Editing an antibody Fv against a Lysobacter PqqD family protein

The starting design is an antibody Fv, a pair of heavy and light variable domains, and it has no reliably predicted way of sitting on its target, a PqqD family protein from Lysobacter. All structures and binding outcomes here are computed rather than measured.

Target sequence: MNADDSVRKADGVRWRPVPQAECLMVFSPHSGRIHWLALDTWLLFELCDGRNVDAVARGYAELAGDKLGGGDARARAERGLASLLGSRLIEAAPA

Starting design: VH: EVKLLESGPGLVAPSESLSITCTISGFSASSAFWSWIRQPPGKGLEWLGVIGLKGNTQFNSLFKSRLSITRDNSKSQVFLEMDSLQTDDTAMYYCAKNLIFTPEVYWGQGTSVTVSS VL: EIVMTQSPKFMSTSIGDRVNITCKATQNVEWWLTWYQQKPGQSPQALIFLADQRATGVPARFTGSGSGTDFTLTINNVKSEDLADYFCLQEEKLPLTFGSGTKLEIK

Backbone model:
């Protein structure tokens, strides 16, 4: 997954906040499963609206606060995006 | 592979308390919602309450003053306690994984509780 | 509390028939509705989740439709193993509420 790749929620996924658990429920027809996203991964999923990976990482860093250096925030964002992609909750496309 | 087994007293006297244990195997007790449901003989299902990922609970308002739901993650167990039982609390009692969202909902086999005076 | 009104309460049908069972919600539950089958002496088993998604291993003759407040479970080509109680569950809002159930019998 490259910094210029665009990322968006996968076709046909359905999601809903479950505030009582501080989680997002996501159903993907591609996995046929329900996935539970904790707050960190939930934030990354929200940011996947067609913007590129670099823009996701910047948005994530802003919301994670000062204590994560830009590099640390980017590494966390890239791991989270890889997880979302592996679970087929998002799609990536070359720029 | 997720298995739920309810274990309860079977017979309870009126005004006494009920304690049922749901033993979970094949999944982490801290990673799901756990609901309690009952089914009186010949009647529909009644949702009693849920314990969430952080141990937070919510109860059906019809029962809320009498119910407690707790969890012991080290024993992989979820507990239902109900006070002040009456004969109309006679039912099959179930625990269920998630019940909020499917397809990963798993029900226990149920345990029968009779409240007899 | 969201009340789920299910109909019919019981239905007698023949093998090969088409059966429709309905649930109506007093409030919008979007697509947060699950259909369950409970065979005699068994725990409930999910058939359809998210209003229209067939659970793993469920035959294609079971289909779900609807959204919002009106939902239908359709059983095409009824088979003898379909004798059971059927009920819906709304999962939009706590408390979770079940439909009153439909007993399906074969003539």
């Amino acid at each position: 997954m490259n910094a210029d790749d665009s990322v968006r929620k996968a076709d046909g996924v359905r999601w809903r906040p479950v505030p009582q658990a501080e989680c997002l429920m996501v159903f993907s027809p591609h996995s046929g499963r329900i996935h539970w996203l904790a707050l960190d991964t939930w934030l990354l999923f929200e940011l996947c609206d067609g913007r590129n990976v670099d823009a996701v990482a910047r948005g994530y860093a802003e919301l994670a606060g000062d204590k994560l250096g830009g590099g640390d925030a980017r590494a966390r964002a890239e791991r989270g995006l890889a997880s979302l992609l592996g679970s087929r909750l998002i799609e990536a496309a070359p720029a | 592979e997720v298995k739920l087994l309810e274990s309860g007293p079977g017979l309870v006297a009126p005004s006494e308390s009920l304690s049922i244990t749901c033993t979970i195997s094949g999944f982490s007790a801290s990673s799901a919602f756990w609901s309690w449901i009952r089914q009186p003989p010949g009647k529909g299902l009644e949702w009693l309450g849920v314990i969430g990922l952080k141990g937070n609970t919510q109860f059906n308002s019809l029962f809320k003053s009498r119910l407690s739901i707790t969890r012991d993650n080290s024993k992989s167990q979820v507990f239902l306690e109900m006070d002040s039982l009456q004969t109309d609390d006679t039912a099959m009692y179930y625990c269920a994984k998630n019940l909020i969202f499917t397809p990963e909902v798993y029900w226990g086999q149920g345990t029968s509780v009779t409240v007899s005076s | 509390e969201i009340v789920m009104t299910q109909s019919p309460k019981f239905m007698s049908t023949s093998i090969g028939d088409r059966v429709n069972i309905t649930c109506k919600a007093t409030q919008n539950v979007e697509w947060w509705l699950t259909w369950y089958q409970q065979k005699p002496g068994q725990s409930p088993q999910a058939l359809i989740f998210l209003a229209d998604q067939r659970a793993t291993g469920v035959p294609a003759r079971f289909t779900g439709s609807g959204s919002g407040t009106d939902f239908t479970l359709t059983i095409n080509n009824v088979k003898s193993e379909d004798l059971a109680d059927y009920f819906c569950l709304q999962e939009e809002k706590l408390p979770l509420t079940f439909g009153s159930g439909t007993k399906l019998e074969i003539k």

Binder residues carry H: for the heavy chain or L: for the light chain, and target residues have no prefix. Numbering runs sequentially along each chain. Every trial edits the working design, meaning the best one so far.

Is the binder worse than the starting design after G to L at position H:52 and L to F at position H:53?

Result: No, it is predicted to bind better. The Fv now takes a definite position, with H:L52 against Q20 and A21, and H:F53 against A21, C23 and W36. The added nonpolar surface in CDR-H2 plausibly provides an anchor, though neither edit can be credited alone. Both enter the working design.

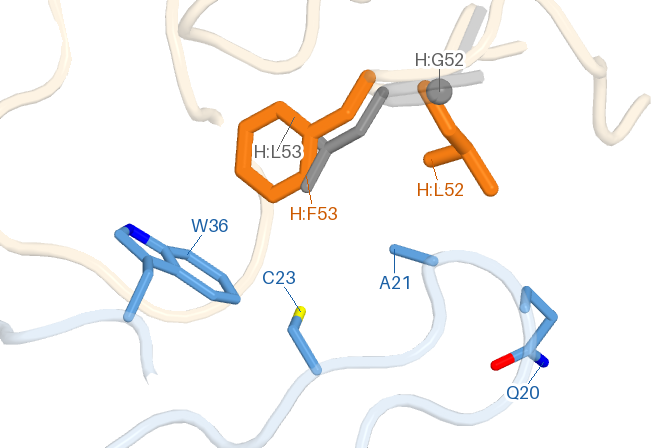
G to L at H:52 and L to F at H:53, with old side chains gray, new ones orange, and target Q20, A21, C23 and W36 blue. Dashes in these pictures mark polar contacts in a single prediction; only those that persist from model to model count as bonds in the text.

Might F to R at position H:33, with Q to F at position H:58, be expected to weaken binding?

Result: Yes, much poorer binding is expected. H:F33 had rested on V18, A21 and W36, and H:Q58 on Q20, but the variant cannot be placed with confidence. Putting a charge against that nonpolar patch is one likely cost.

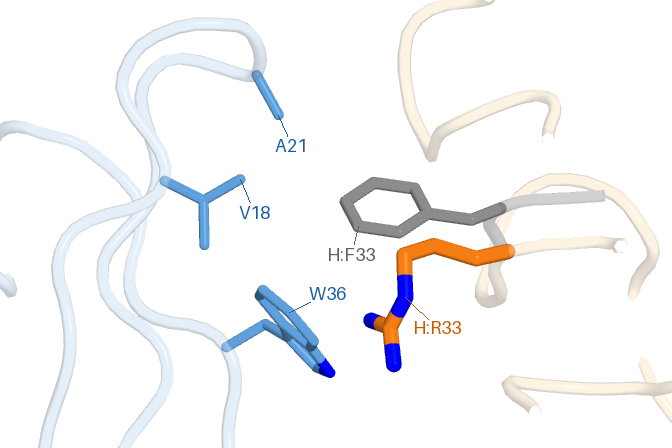
F to R at H:33, with target V18, A21 and W36.

Would I regret ordering F to W at position L:49 together with L to A at position L:50?

Result: Probably, as predicted binding gets worse. Both original residues lie against F27, and L:L50 also makes a backbone hydrogen bond to R14. The variant has no settled pose, perhaps because enlarging one side chain and trimming its neighbor spoils the fit around F27.

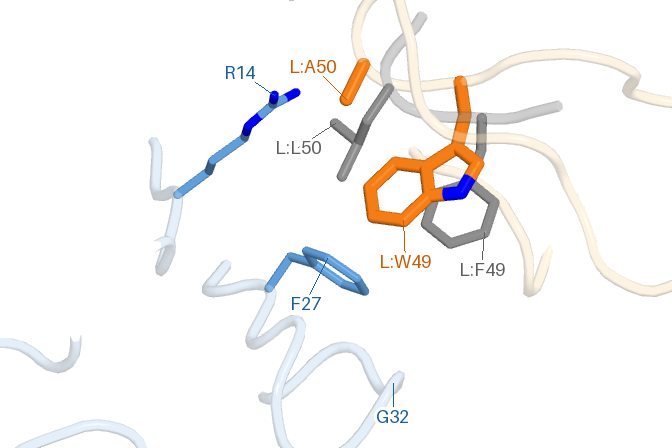
F to W at L:49 and L to A at L:50, with target R14, F27 and G32.

How do Q to K at position L:53 and E to Y at position L:92 affect the favorability of binding?

Result: It goes down sharply in the prediction. L:Q53 had touched F27, while L:E92 held R16 through a salt bridge and a backbone hydrogen bond. Afterward, no dependable pose emerges. Both edits make the binder more positive, which may suit a surface bearing R14 and R16 poorly.

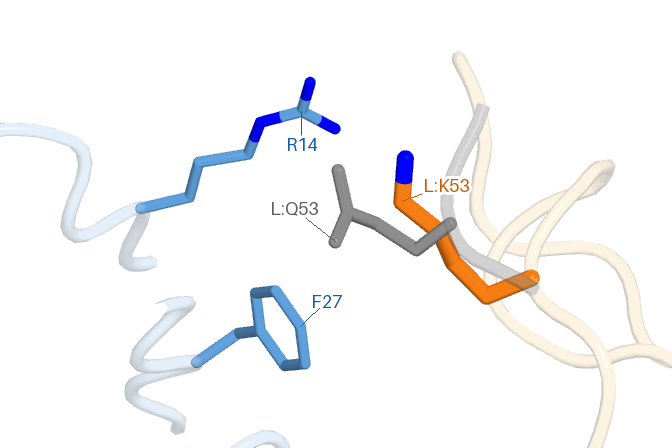
Q to K at L:53, with target R14 and F27.

Are W to F at position L:32 and L to T at position L:50 harmful or helpful to the complex?

Result: Harmful, as modelled. L:W32 had covered R16 and M25, with L:L50 meeting R14 and F27, and now the placement is uncertain. A smaller ring and a more polar partner may cover this strand surface less well.

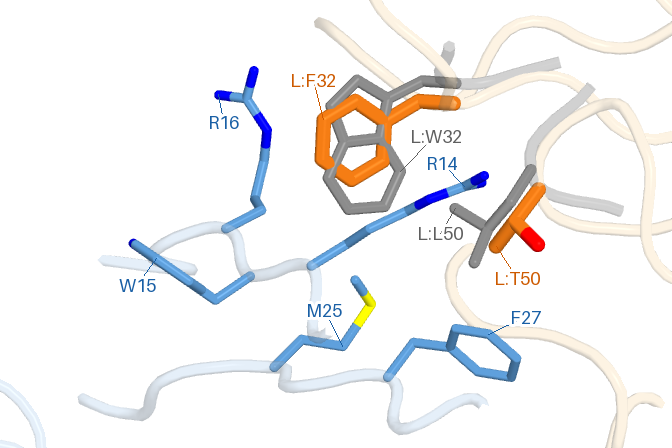
W to F at L:32 and L to T at L:50, with target R14, W15, R16, M25 and F27.

Could Q to F at position L:53 and L to F at position L:94 strengthen binding?

Result: Yes, stronger binding is predicted. L:F53 keeps the contact with F27 and adds P29, while L:F94 settles against Q20, which the leucine only grazed. Elsewhere, H:F101 gains W36 and H:T102 loosens from I34. Aromatic rings pack well against proline and flat amide groups, which may explain the gain. Both edits are kept.

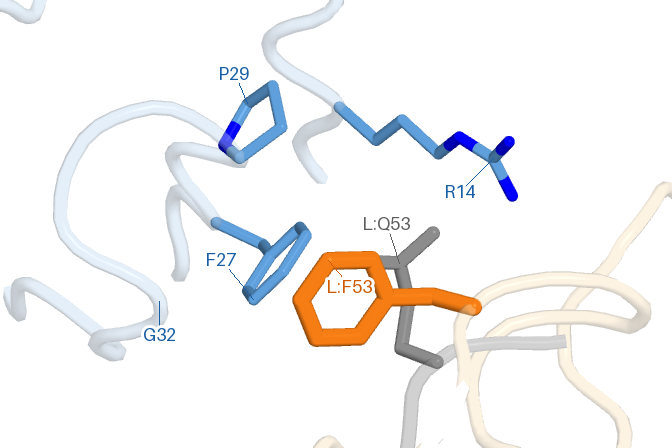
Q to F at L:53, with target R14, F27, P29 and G32.

Does E to Y at position L:92, on its own, make a worse binder than the working design?

Result: No, predicted binding is about the same. By now L:E92 makes only a backbone hydrogen bond to R16, and tyrosine preserves it. This casts suspicion on the lysine in the earlier pair, although the surrounding design has since changed.

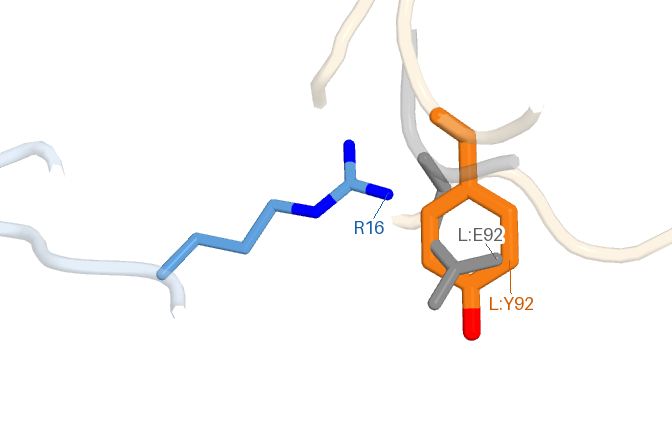
E to Y at L:92, with target R16.

Might the variant with T to E at position H:102 bind more poorly?

Result: No, computed binding is similar. The threonine only brushes I34, and the glutamate finds no lasting partner. H:F101 also loses W36, apparently at little cost. The working design keeps threonine.

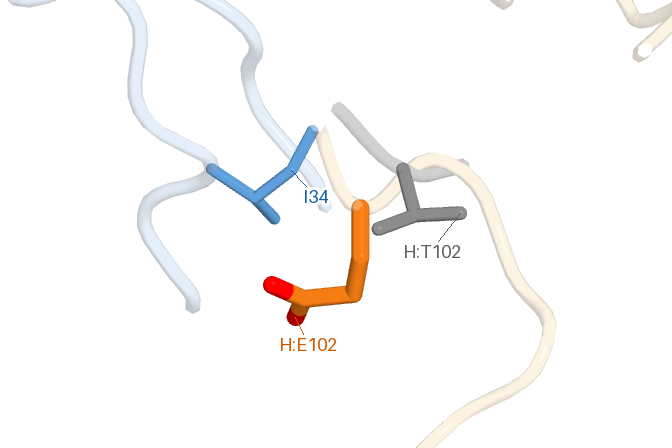
T to E at H:102, with target I34.

Is W to F at position L:32, paired with L to F at position L:50, an order I would regret?

Result: Not really, since predicted binding is about level. L:F32 retains R16 but gives up W15 and M25. L:F50 keeps the backbone bond and F27, and adds packing against R14 and M25. One ring may make up for what the other loses. Neither edit is carried forward.

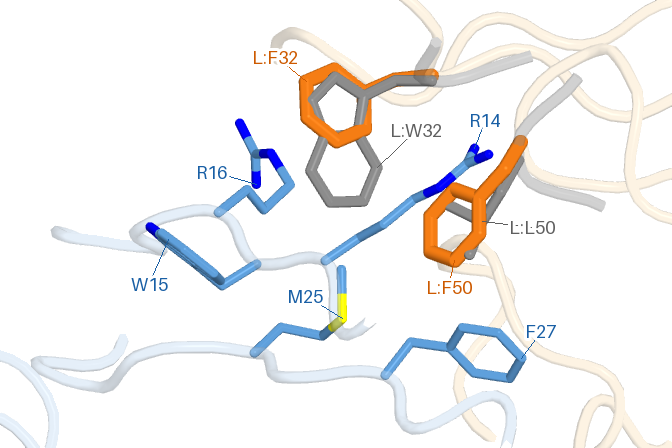
W to F at L:32 and L to F at L:50, with target R14, W15, R16, M25 and F27.

What happens to the favorability of binding with L to W at position H:99 and L to V at position L:50?

Result: It is predicted to go up. H:L99 had no steady contact, whereas tryptophan reaches R16, V18, M25 and W36. L:V50 keeps the leucine's contacts. Around them, L:W32 gains R14 and F27, L:F53 gains G32, H:F53 loses C23, and H:F101 loses W36. The broad new ring may fill unused space, but the trial does not separate the edits. Both join the working design.

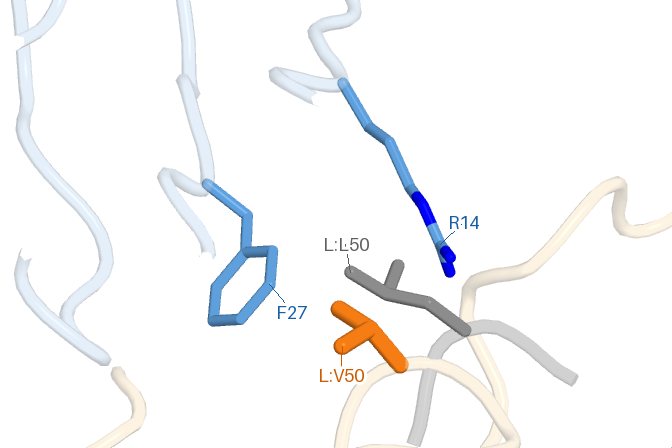
L to V at L:50, with target R14 and F27.

Do L to N at position H:52 and F to Y at position L:53 harm or help the complex?

Result: They harm it, by prediction. H:N52 keeps A21 but loses Q20, and H:Q58 loses Q20 too. L:Y53 meets the same F27, P29 and G32 as before. H:F53 picks up A21 and C23, and H:K54 picks up A21, without making up the difference. Uncovering Q20 is a plausible cause, though the added hydroxyl could also matter.

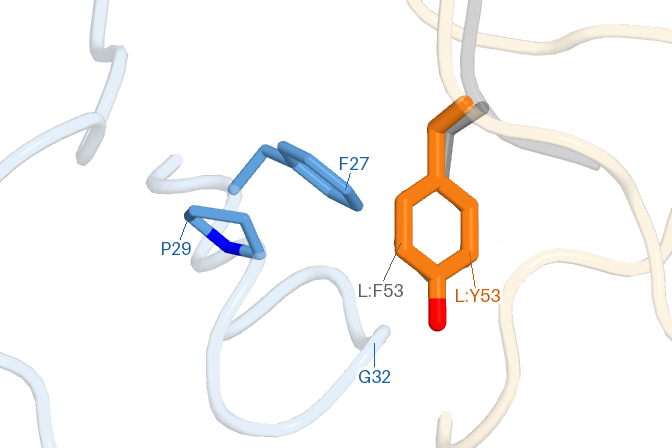
F to Y at L:53, with target F27, P29 and G32.

Could D to Y at position L:52 boost the binder's hold on the target?

Result: No, it is expected to reduce binding. The aspartate forms a salt bridge with R14, while tyrosine merely skims R14, F27 and P29. The backbone bond from L:V50 to R14 also disappears. Glancing aromatic contact seems a poor trade for a charge pair.

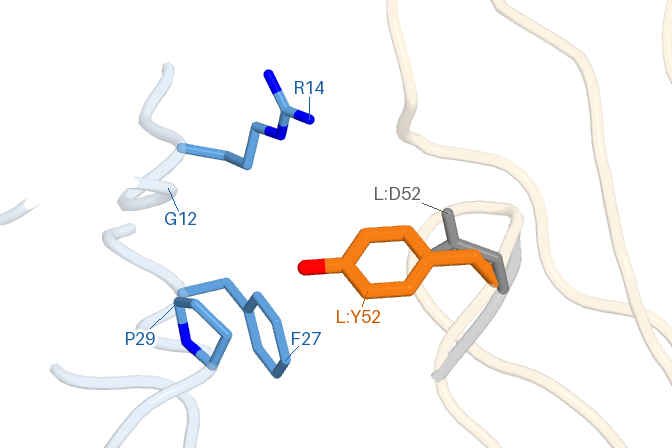
D to Y at L:52, with target G12, R14, F27 and P29.

Is the binder worse after F to Y at position H:53 and D to G at position L:52?

Result: Yes, it is predicted to bind worse. H:Y53 adds A21 and C23 to the existing W36 contact, but glycine has no side chain to pair with R14. Both replacements of L:D52 lose that salt bridge and fare worse, which suggests it matters.

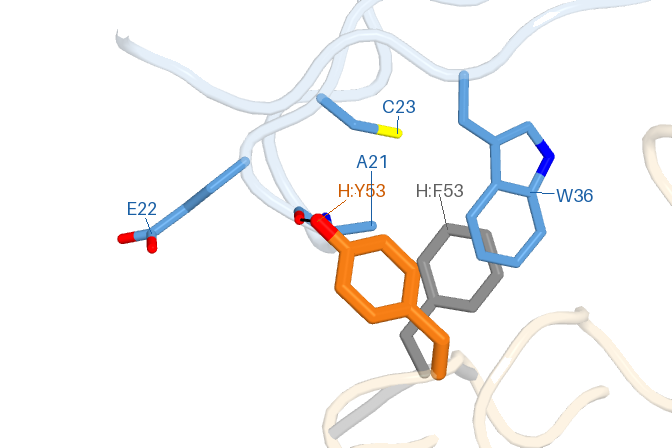
F to Y at H:53, with target A21, E22, C23 and W36.

Might F to E at position H:101 be expected to give poorer binding?

Result: No, better binding is expected. The phenylalanine lay against G32, R33 and I34, and glutamate only grazes them, so the contacts do not explain the gain. A negative charge near R33 might help, but no salt bridge appears. The edit is kept.

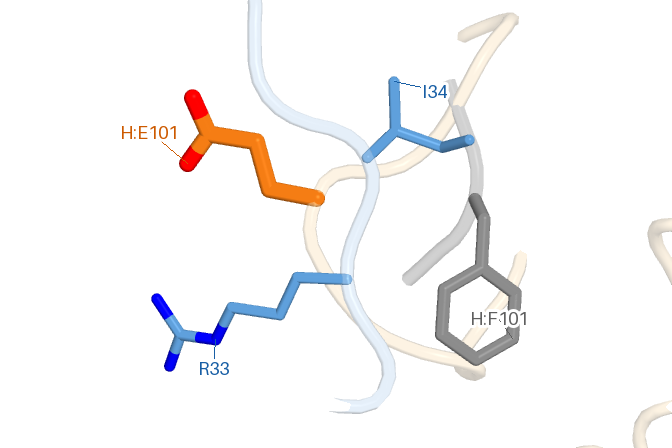
F to E at H:101, with target R33 and I34 and the old binder laid onto the new pose.

Would I regret ordering L to V at position H:52?

Result: Probably, because modelled binding gets worse. Leucine spans Q20 and A21, while the shorter valine reaches only A21. This single edit echoes the asparagine variant and suggests that reaching Q20 matters, beyond simply being nonpolar.

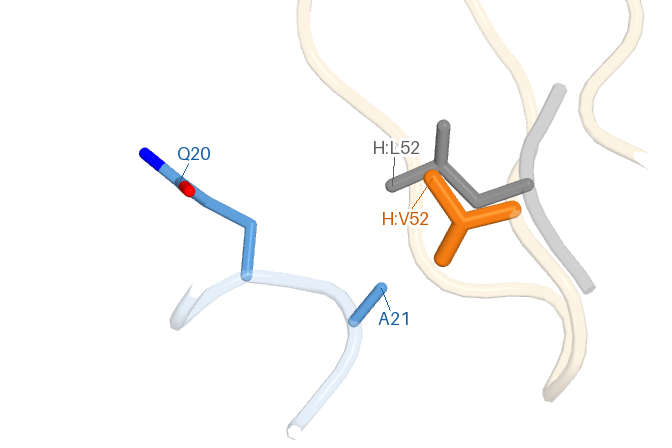
L to V at H:52, with target Q20 and A21.

How does the favorability of binding respond to F to L at position H:53 and E to S at position H:101?

Result: It is computed to go down. Leucine loses the ring's contact with W36, and H:F33 slips from V18. Serine, like glutamate, only brushes R33 and I34, and it no longer reaches G32. Thinner nonpolar packing, the lost charge, or both could be responsible.

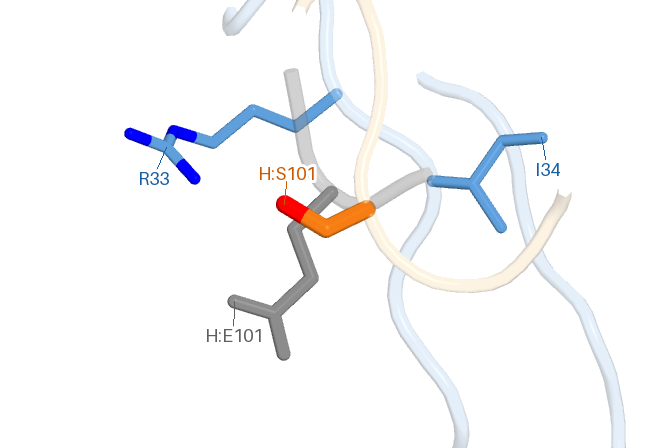
E to S at H:101, with target R33 and I34.

Are I to S at position H:100 and T to E at position H:102 harmful or helpful?

Result: Harmful, according to the prediction. H:100 goes from grazing I34 to grazing I34 and W36, and H:102 from grazing G32 and R33 to R33 alone. These faint contacts do not account for the decline.

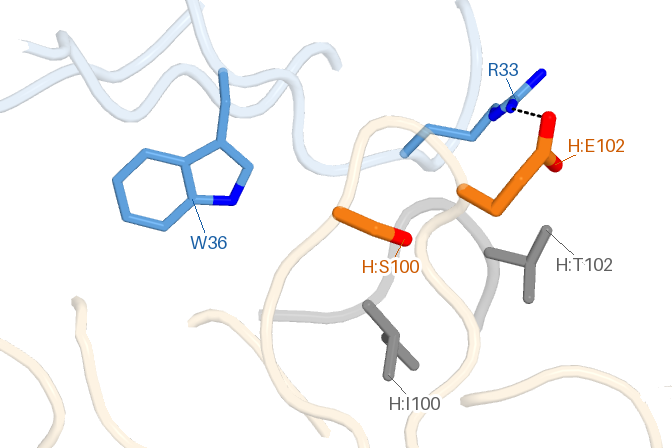
I to S at H:100 and T to E at H:102, with target R33 and W36 and the old binder laid onto the new pose.

The best design overall carries H:L52, H:F53, H:W99, H:E101, L:V50, L:F53 and L:F94. It is predicted to bind far better than the start, with moderate confidence in the interface.

Final design: VH: EVKLLESGPGLVAPSESLSITCTISGFSASSAFWSWIRQPPGKGLEWLGVILFKGNTQFNSLFKSRLSITRDNSKSQVFLEMDSLQTDDTAMYYCAKNWIETPEVYWGQGTSVTVSS VL: EIVMTQSPKFMSTSIGDRVNITCKATQNVEWWLTWYQQKPGQSPQALIFVADFRATGVPARFTGSGSGTDFTLTINNVKSEDLADYFCLQEEKFPLTFGSGTKLEIK

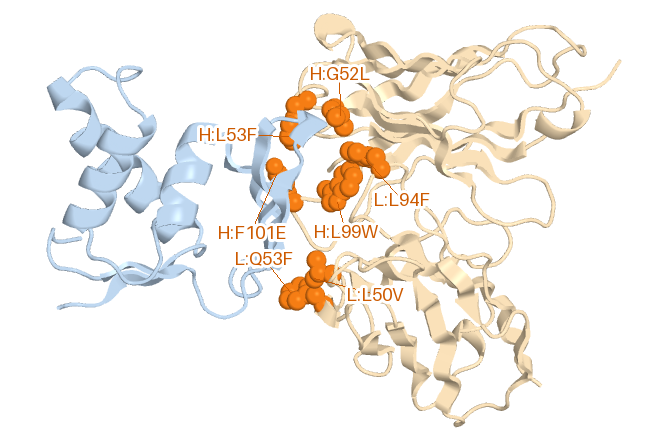
The whole final complex, with the target pale blue, the binder pale orange, and side chains that differ from the start as orange spheres.

Against this target, the predictions favor broad aromatic coverage of the exposed strands. On the heavy chain, H:F33, H:F53 and H:W99 share W36 and between them reach V18, A21 and M25. On the light chain, L:W32, L:F49, L:V50 and L:F53 gather around F27, with L:W32 also spanning R14 to R16. At the helix, H:L52 is long enough to join H:Q58 and L:F94 on Q20, whose backbone takes a hydrogen bond from H:N56.

They also favor specific polar partners: aspartate at L:52 for R14, and backbone bonds from L:V50 to R14 and from L:E91 and L:E92 to R16. H:K54 pairs with E22, though no trial tests it. At the edge, glutamate is preferred to phenylalanine at H:101, so more contact is not always better. The predictions argue against shortening H:52 or replacing L:D52 and, less certainly because the edits came in pairs, against positive charge at H:33 or L:53, alanine or threonine at L:50, and losing the ring at H:53.